# Mutating a minibinder against the core-binding domain of XerA

XerA from Thermococcus onnurineus is a tyrosine recombinase, a member of a family of enzymes that cut and rejoin DNA. The target here was its core-binding (CB) domain, and the site was a helical face where alanines, leucines and other nonpolar residues lie among positively charged arginines.

Target sequence: EAINEVIEEYETYLDLEGKSPNTIRMYSYYVRRYLEGGGELKARSALRFLAKLRREGYSNKSLNLVVQALRSYFRFEG

Starting minibinder, 68 residues: MSEGYTVEEAKEIYKRRLEEKKNDPEAMEVLSNEVLNFIIDVVEENEDDESEDIKIAVDLFKEFWPYL

Folding the sequences together gives this model.
Amino acid sequence: EAINEVIEEYETYLDLEGKSPNTIRMYSYYVRRYLEGGGELKARSALRFLAKLRREGYSNKSLNLVVQALRSYFRFEG
Amino acid sequence: MSEGYTVEEAKEIYKRRLEEKKNDPEAMEVLSNEVLNFIIDVVEENEDDESEDIKIAVDLFKEFWPYL
């Protein structure tokens, strides 16, 4: 499906950047959730996703990791 | 009322702290946690996407974005 194809391309991008397998798994997990929830390439969309995760009980450390993942993804999509 | 700062004043304080701490990873982690909570609080307190407070919060998030 379209999201699966984007995630596979994104994972290849992360691998080429030298990210570890654990980092690739973590980033692609959150990027997939972001895209499946209708996330766009905009700061406002990223903020709404983070607010949603905080309401779900995610810690600030986890929210910062999600920011890192989304920032990486936004760079990939360019 | 317990904040003591407007959203605009808080933005200026966070921008100054960013300049002070951007080359210190541990300090940046602490600052990032603080600023993310602040930004999310502003987003949740404002229903109107057109409010000035939302615009300020989005701008602050963009300021921190390159350093995260």
């Amino acid at each position: 499906e379209a999201i699966n194809e984007v995630i596979e391309e994104y994972e290849t991008y992360l691998d080429l950047e030298g990210k570890s397998p654990n980092t690739i798994r973590m980033y692609s997990y959150y990027v997939r959730r972001y895209l499946e929830g209708g996330g766009e390439l905009k700061a406002r969309s990223a903020l709404r996703f983070l607010a949603k995760l905080r309401r779900e009980g995610y810690s600030n450390k986890s929210l910062n990791l999600v920011v890192q993942a989304l920032r990486s993804y936004f760079r990939f999509e360019g | 009322m317990s904040e003591g700062y407007t959203v605009e004043e808080a933005k200026e304080i966070y921008k100054r702290r960013l300049e002070e701490k951007k080359n210190d990873p541990e300090a940046m982690e602490v600052l990032s946690n603080e600023v993310l909570n602040f930004i999310i609080d502003v987003v949740e307190e404002n229903e109107d996407d057109e409010s000035e407070d939302i615009k300020i919060a989005v701008d602050l998030f963009k300021e921190f974005w390159p350093y995260l």

Every structure and outcome below was computed, and none was measured. Each step mutated the best design so far, called the reference, and was compared with it.

## Step 1: L36V

L36V, in the binder's second helix, lowered predicted affinity. The leucine had rested against target V67, whereas valine only grazed target N64, and binder F61 lost its contact with target A46. Valine is a carbon shorter and less favorable in helices, so reduced reach and a less stable helix are both plausible causes.

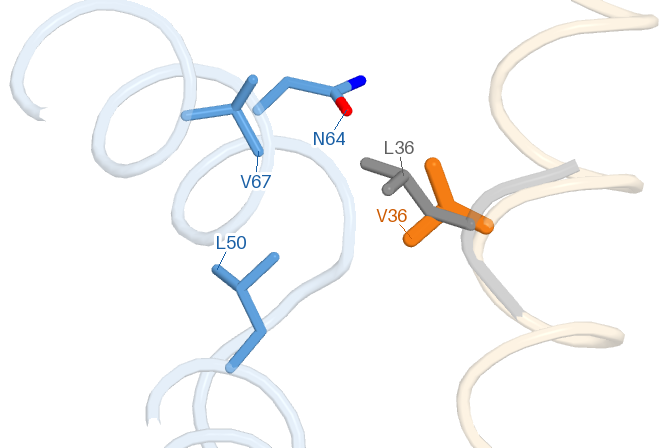
L36V near target L50, N64 and V67, with the old side chain in gray, the new one in orange and target residues in blue. Dashes in these pictures mark polar contacts in a single prediction; some don't hold up in repeat predictions, and the text doesn't count them.

## Step 2: D41R

The charge reversal D41R, also in helix 2, was predicted to be deleterious. Aspartate had formed a salt bridge with target R54, and arginine put a positive charge beside that same residue, probably turning attraction into repulsion. The bridge between binder E44 and target R55 also disappeared.

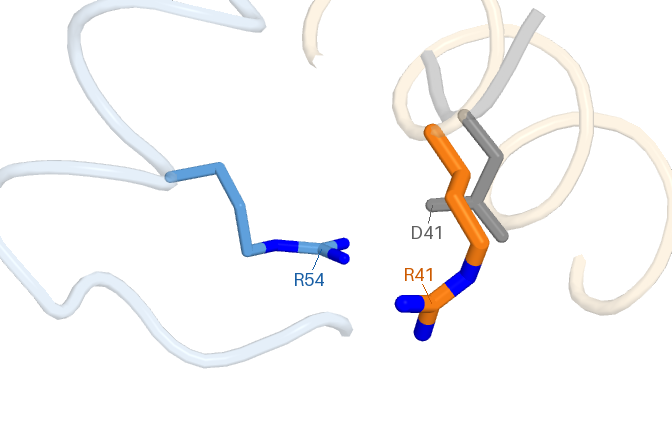
D41R beside target R54.

## Step 3: I54M

With I54M in helix 3, predicted affinity was higher, and the variant became the reference. Isoleucine had only brushed target R44, while methionine packed against it. A long, flexible side chain may be better able to reach the nonpolar stem of an arginine.

Binder E44 lost its bridge to target R55, and binder F61 its contact with target A46. The same losses had accompanied the first two steps, so they are unlikely to explain those outcomes alone.

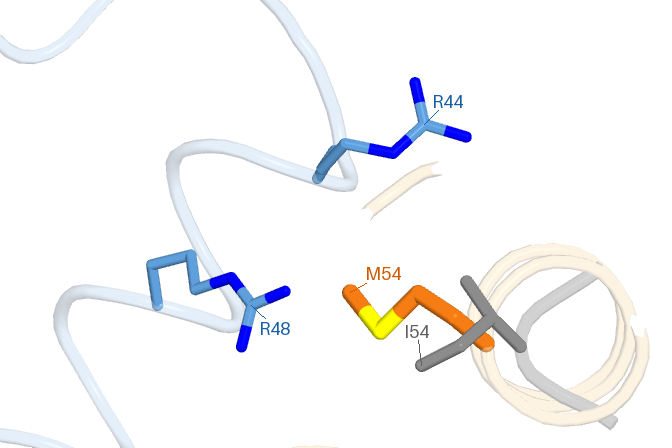
I54M with target R44 and R48.

## Step 4: E44W/V58R

E44W/V58R, spanning helices 2 and 3, brought a large predicted loss. In the reference, binder E44 bridged to target R54 and binder V58 lay against target R44. The variant could not be placed reliably, so its contacts are unknown. Removing an acid and adding a base would be expected to suit this arginine-rich face poorly, but neither mutation was tried alone.

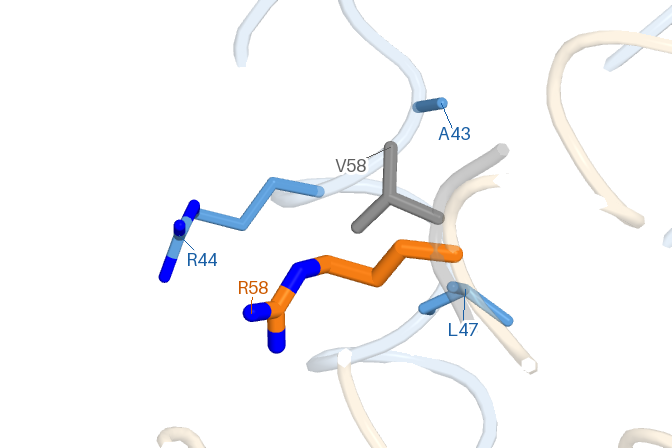
V58R with target A43, R44 and L47.

## Step 5: I40F/V43A

The helix 2 pair I40F/V43A was superior by the score, and both mutations were carried forward. Phenylalanine kept the isoleucine's contacts with target L50, A51 and R54 and also reached L63. At binder position 43, valine's packing against target L47 gave way to a backbone hydrogen bond with target R48.

Elsewhere, binder E44 settled against target R55, binder D49 gained a salt bridge to target R44, and binder M54 met target L47. Enlarging one side chain while trimming another a turn away may have seated the helix better, though the credit cannot be divided between them.

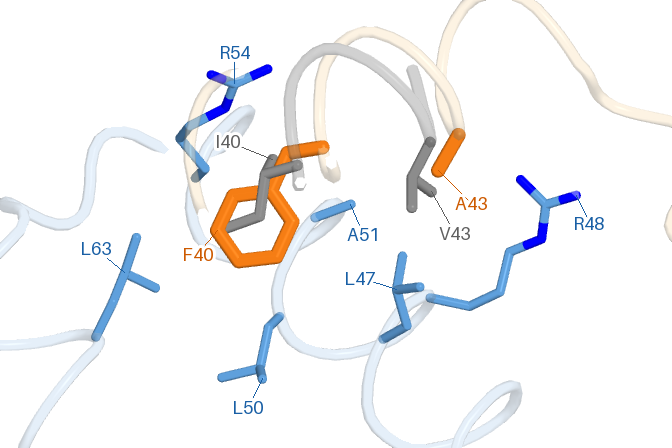
I40F/V43A among target L47, R48, L50, A51, R54 and L63.

## Step 6: S2P

S2P, in the loop at the binder's N terminus, was predicted to be neutral, and the reference kept its serine. Neither residue made a lasting contact with the target, which fits the lack of effect.

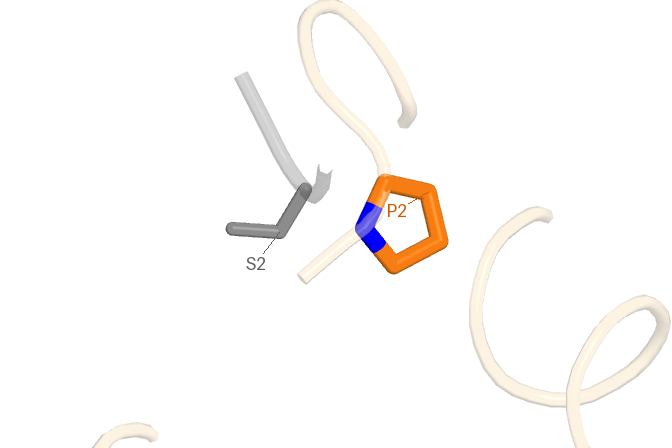
S2P, with no target residue close enough to be drawn.

## Step 7: W65R

Predicted affinity was far lower after W65R, near the end of helix 3. Tryptophan had lain against target L70, R71 and F74, with a backbone hydrogen bond to R71. Arginine retained only the packing on R71. It probably could not replace the broad nonpolar ring, and it brought positive charge to a positive surface.

Helix 2 was affected too. Binder N33 lost its hydrogen bond to target N64, and binder N37 switched from target R54 to N60.

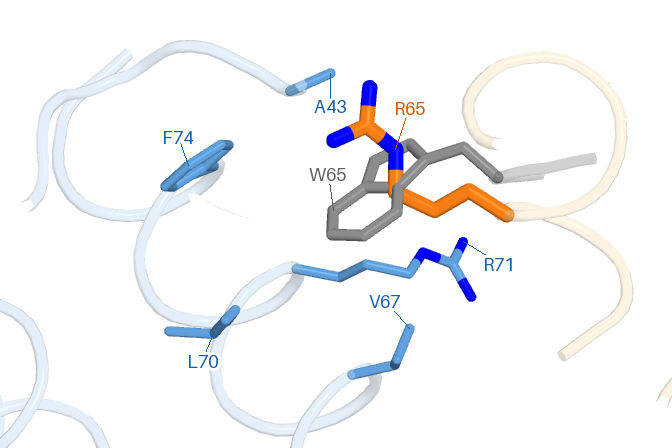
W65R with target A43, V67, L70, R71 and F74.

## Step 8: D48W

D48W, in the loop between helices 2 and 3, was predicted to be strongly deleterious. The aspartate had made only glancing contact with target R48, yet the variant had no dependable binding pose. That contact does not explain so large an effect. The acid may have helped through longer-range attraction or by supporting the loop's shape.

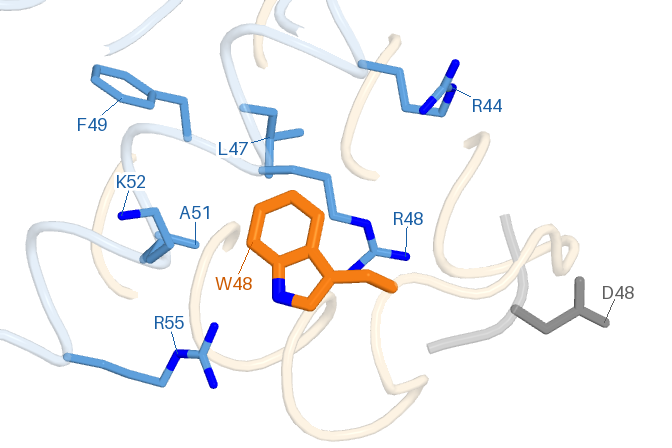
D48W laid onto the earlier design's pose, near target residues including R44, L47, R48 and R55.

## Step 9: N46Q/P66Q

N46Q/P66Q, changing the same loop and the end of helix 3, was far inferior by the score. Binder N46 had made a backbone hydrogen bond to target R48, and binder P66 one to target R71. Q46 hardly reached R48, and Q66 had no stable partner.

Binder E47 also lost its backbone bond to target R48, and binder D49 its bridge to target R44. This suggests a disturbed loop, although this step alone could not separate the two mutations.

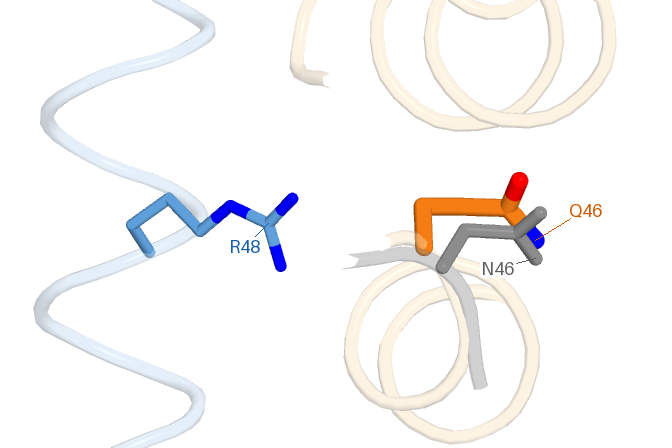
N46Q beside target R48.

## Step 10: E44D/W65D

Combining E44D in helix 2 with W65D in helix 3 gave much lower predicted affinity. The pose shifted: binder position 44 left target R54 and R55 for a salt bridge with R71, while position 65 left target L70, R71 and F74 to touch A51 and bridge to R55. Hydrogen bonds from binder N33, N37 and P66 were lost.

Both acids found arginines, but new salt bridges apparently did not make up for the original arrangement, including its aromatic packing.

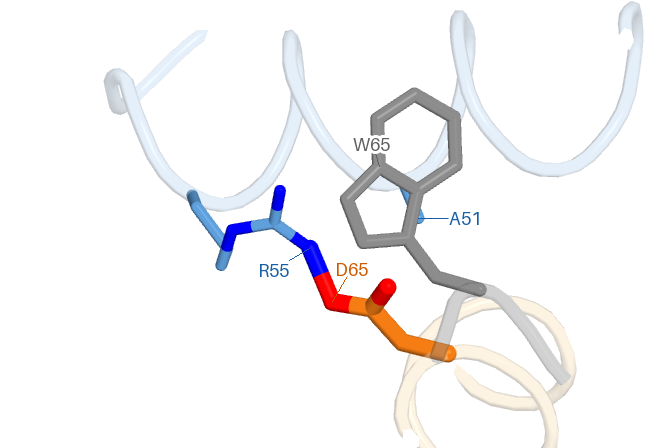
W65D with target A51 and R55, the old binder laid onto the new pose.

## Step 11: V58Y/W65I

The helix 3 pair V58Y/W65I produced a steep predicted loss. The binder adopted a different pose. Where V58 had touched target R44, tyrosine lay against target N60 and L63 and hydrogen bonded to the backbone of N64. Binder I65 sat on target A51, away from the tryptophan's patch.

A smaller hydrophobic residue may be too little to hold that patch, but the added bulk at position 58 could also have displaced the binder.

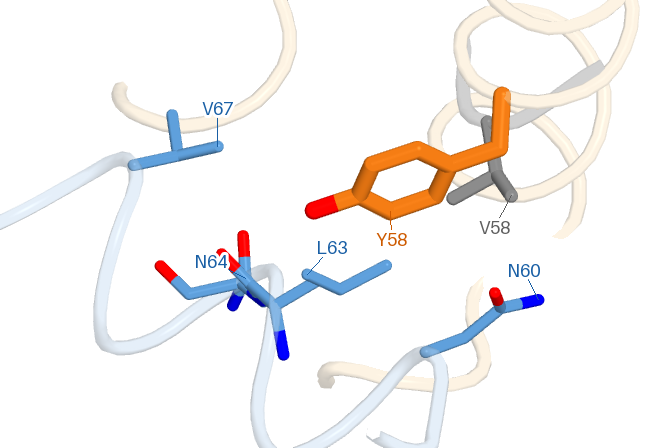
V58Y with target N60, L63, N64 and V67, the old binder laid onto the new pose.

## Step 12: M54I

M54I, which restored the starting residue in helix 3, was predicted to be highly deleterious. In this reference, methionine packed against target L47 and R48, and isoleucine kept only R48. Binder D49 lost its bridge to target R44, and binder N37 traded a hydrogen bond with target R54 for one with N60. As in step 3, the longer side chain seemed to reach the target better.

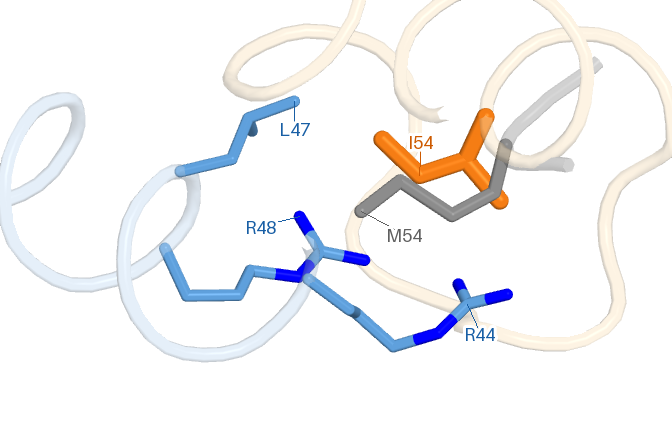
M54I with target R44, L47 and R48.

## Step 13: E44D

On its own, E44D in helix 2 gave a predicted gain and joined the reference. Glutamate had bridged to target R54 and packed against R55. Aspartate kept both interactions and added a salt bridge to R55, so the shorter side chain probably held its charge in a better place between the arginines.

The result also points to W65D as the source of the loss in step 10.

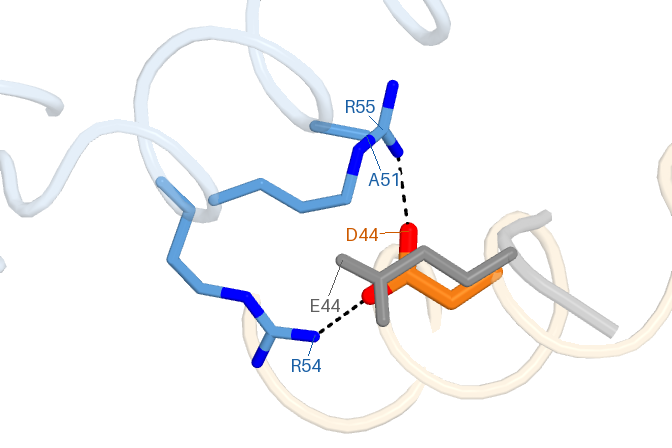
E44D with target A51, R54 and R55.

## Step 14: F40L

F40L, in helix 2, was inferior by the score. Phenylalanine in this reference and leucine in the variant both touched target L50, A51 and R54, and binder W65 even gained a contact with target V67. The contacts therefore leave the loss unexplained, though the larger ring may fill the space more completely.

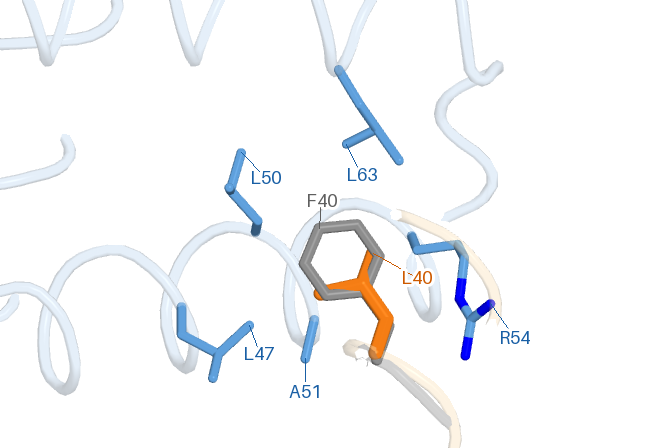
F40L among target L47, L50, A51, R54 and L63.

## Step 15: N46Q

The loop mutation N46Q, this time alone, left predicted affinity far lower. Glutamine preserved the backbone hydrogen bond to target R48, but neighboring binder E47 lost its own, as it had in step 9. That is a small visible change for so large an effect. Asparagine adopts some turn conformations more readily than glutamine, so it may help shape this loop.

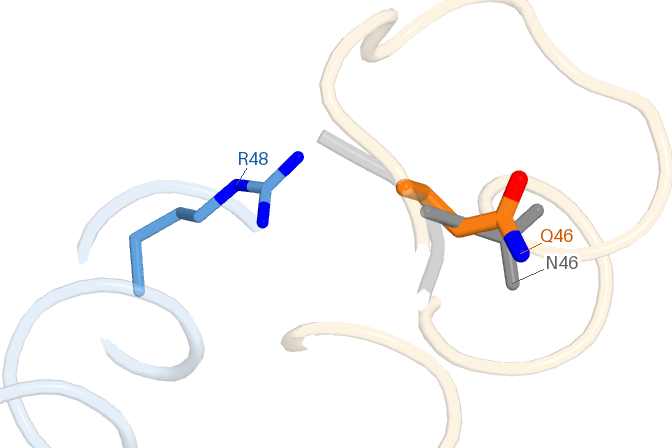
N46Q next to target R48.

## Step 16: I39Y/D44E

I39Y/D44E, both in helix 2, led to a large predicted loss. Binder I39 had packed against target L47, and binder D44 had bridged to target R54 and R55. No trustworthy pose emerged for the variant.

D44E undid the gain of step 13, but glutamate had been compatible with a defined pose in the previous reference. That implicates the tyrosine, which may be too bulky beside target L47.

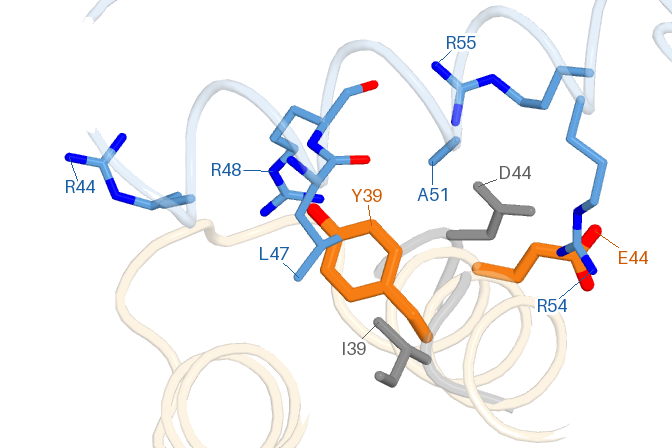
I39Y/D44E laid onto the earlier design's pose, near target residues including L47, R54 and R55.

## The final design

The best design was the reference set in step 13, carrying I40F/V43A/E44D/I54M. It was far superior to the start by the score, and its interface was predicted with confidence.

Final sequence: MSEGYTVEEAKEIYKRRLEEKKNDPEAMEVLSNEVLNFIFDVADENEDDESEDMKIAVDLFKEFWPYL

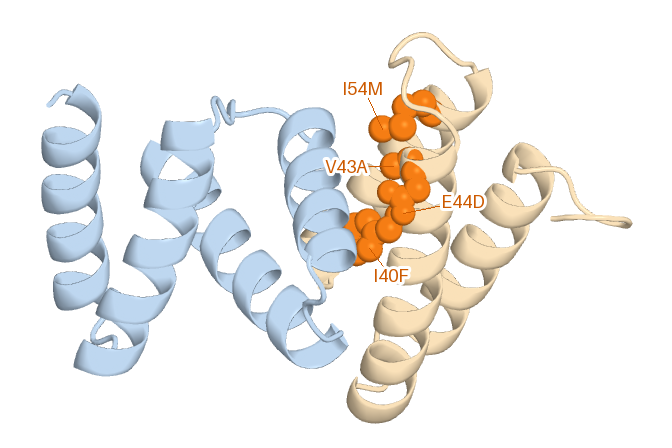
The whole final complex, with the target in pale blue, the binder in pale orange and side chains that differ from the start as orange spheres.

## What this target wants from a binder

The predictions favored large nonpolar side chains at particular spots: binder F40 over target L50 and A51, a flexible M54 against target L47 and R48, and W65 across target L70, R71 and F74. Binder I39, V58 and F61 extended this packing, although F61 was never varied.

Beside that core, they favored acids facing arginines. Binder D41 paired with target R54, the short D44 with R54 and R55, and D49 with R44 and R48. The loop between helices 2 and 3 made backbone hydrogen bonds to target R48 and fared best with its N46 and D48 intact.

The changes to avoid, by these predictions, were placing positive charge beside the target's arginines, replacing binder W65, and putting larger residues at binder positions 46, 48 and probably 39.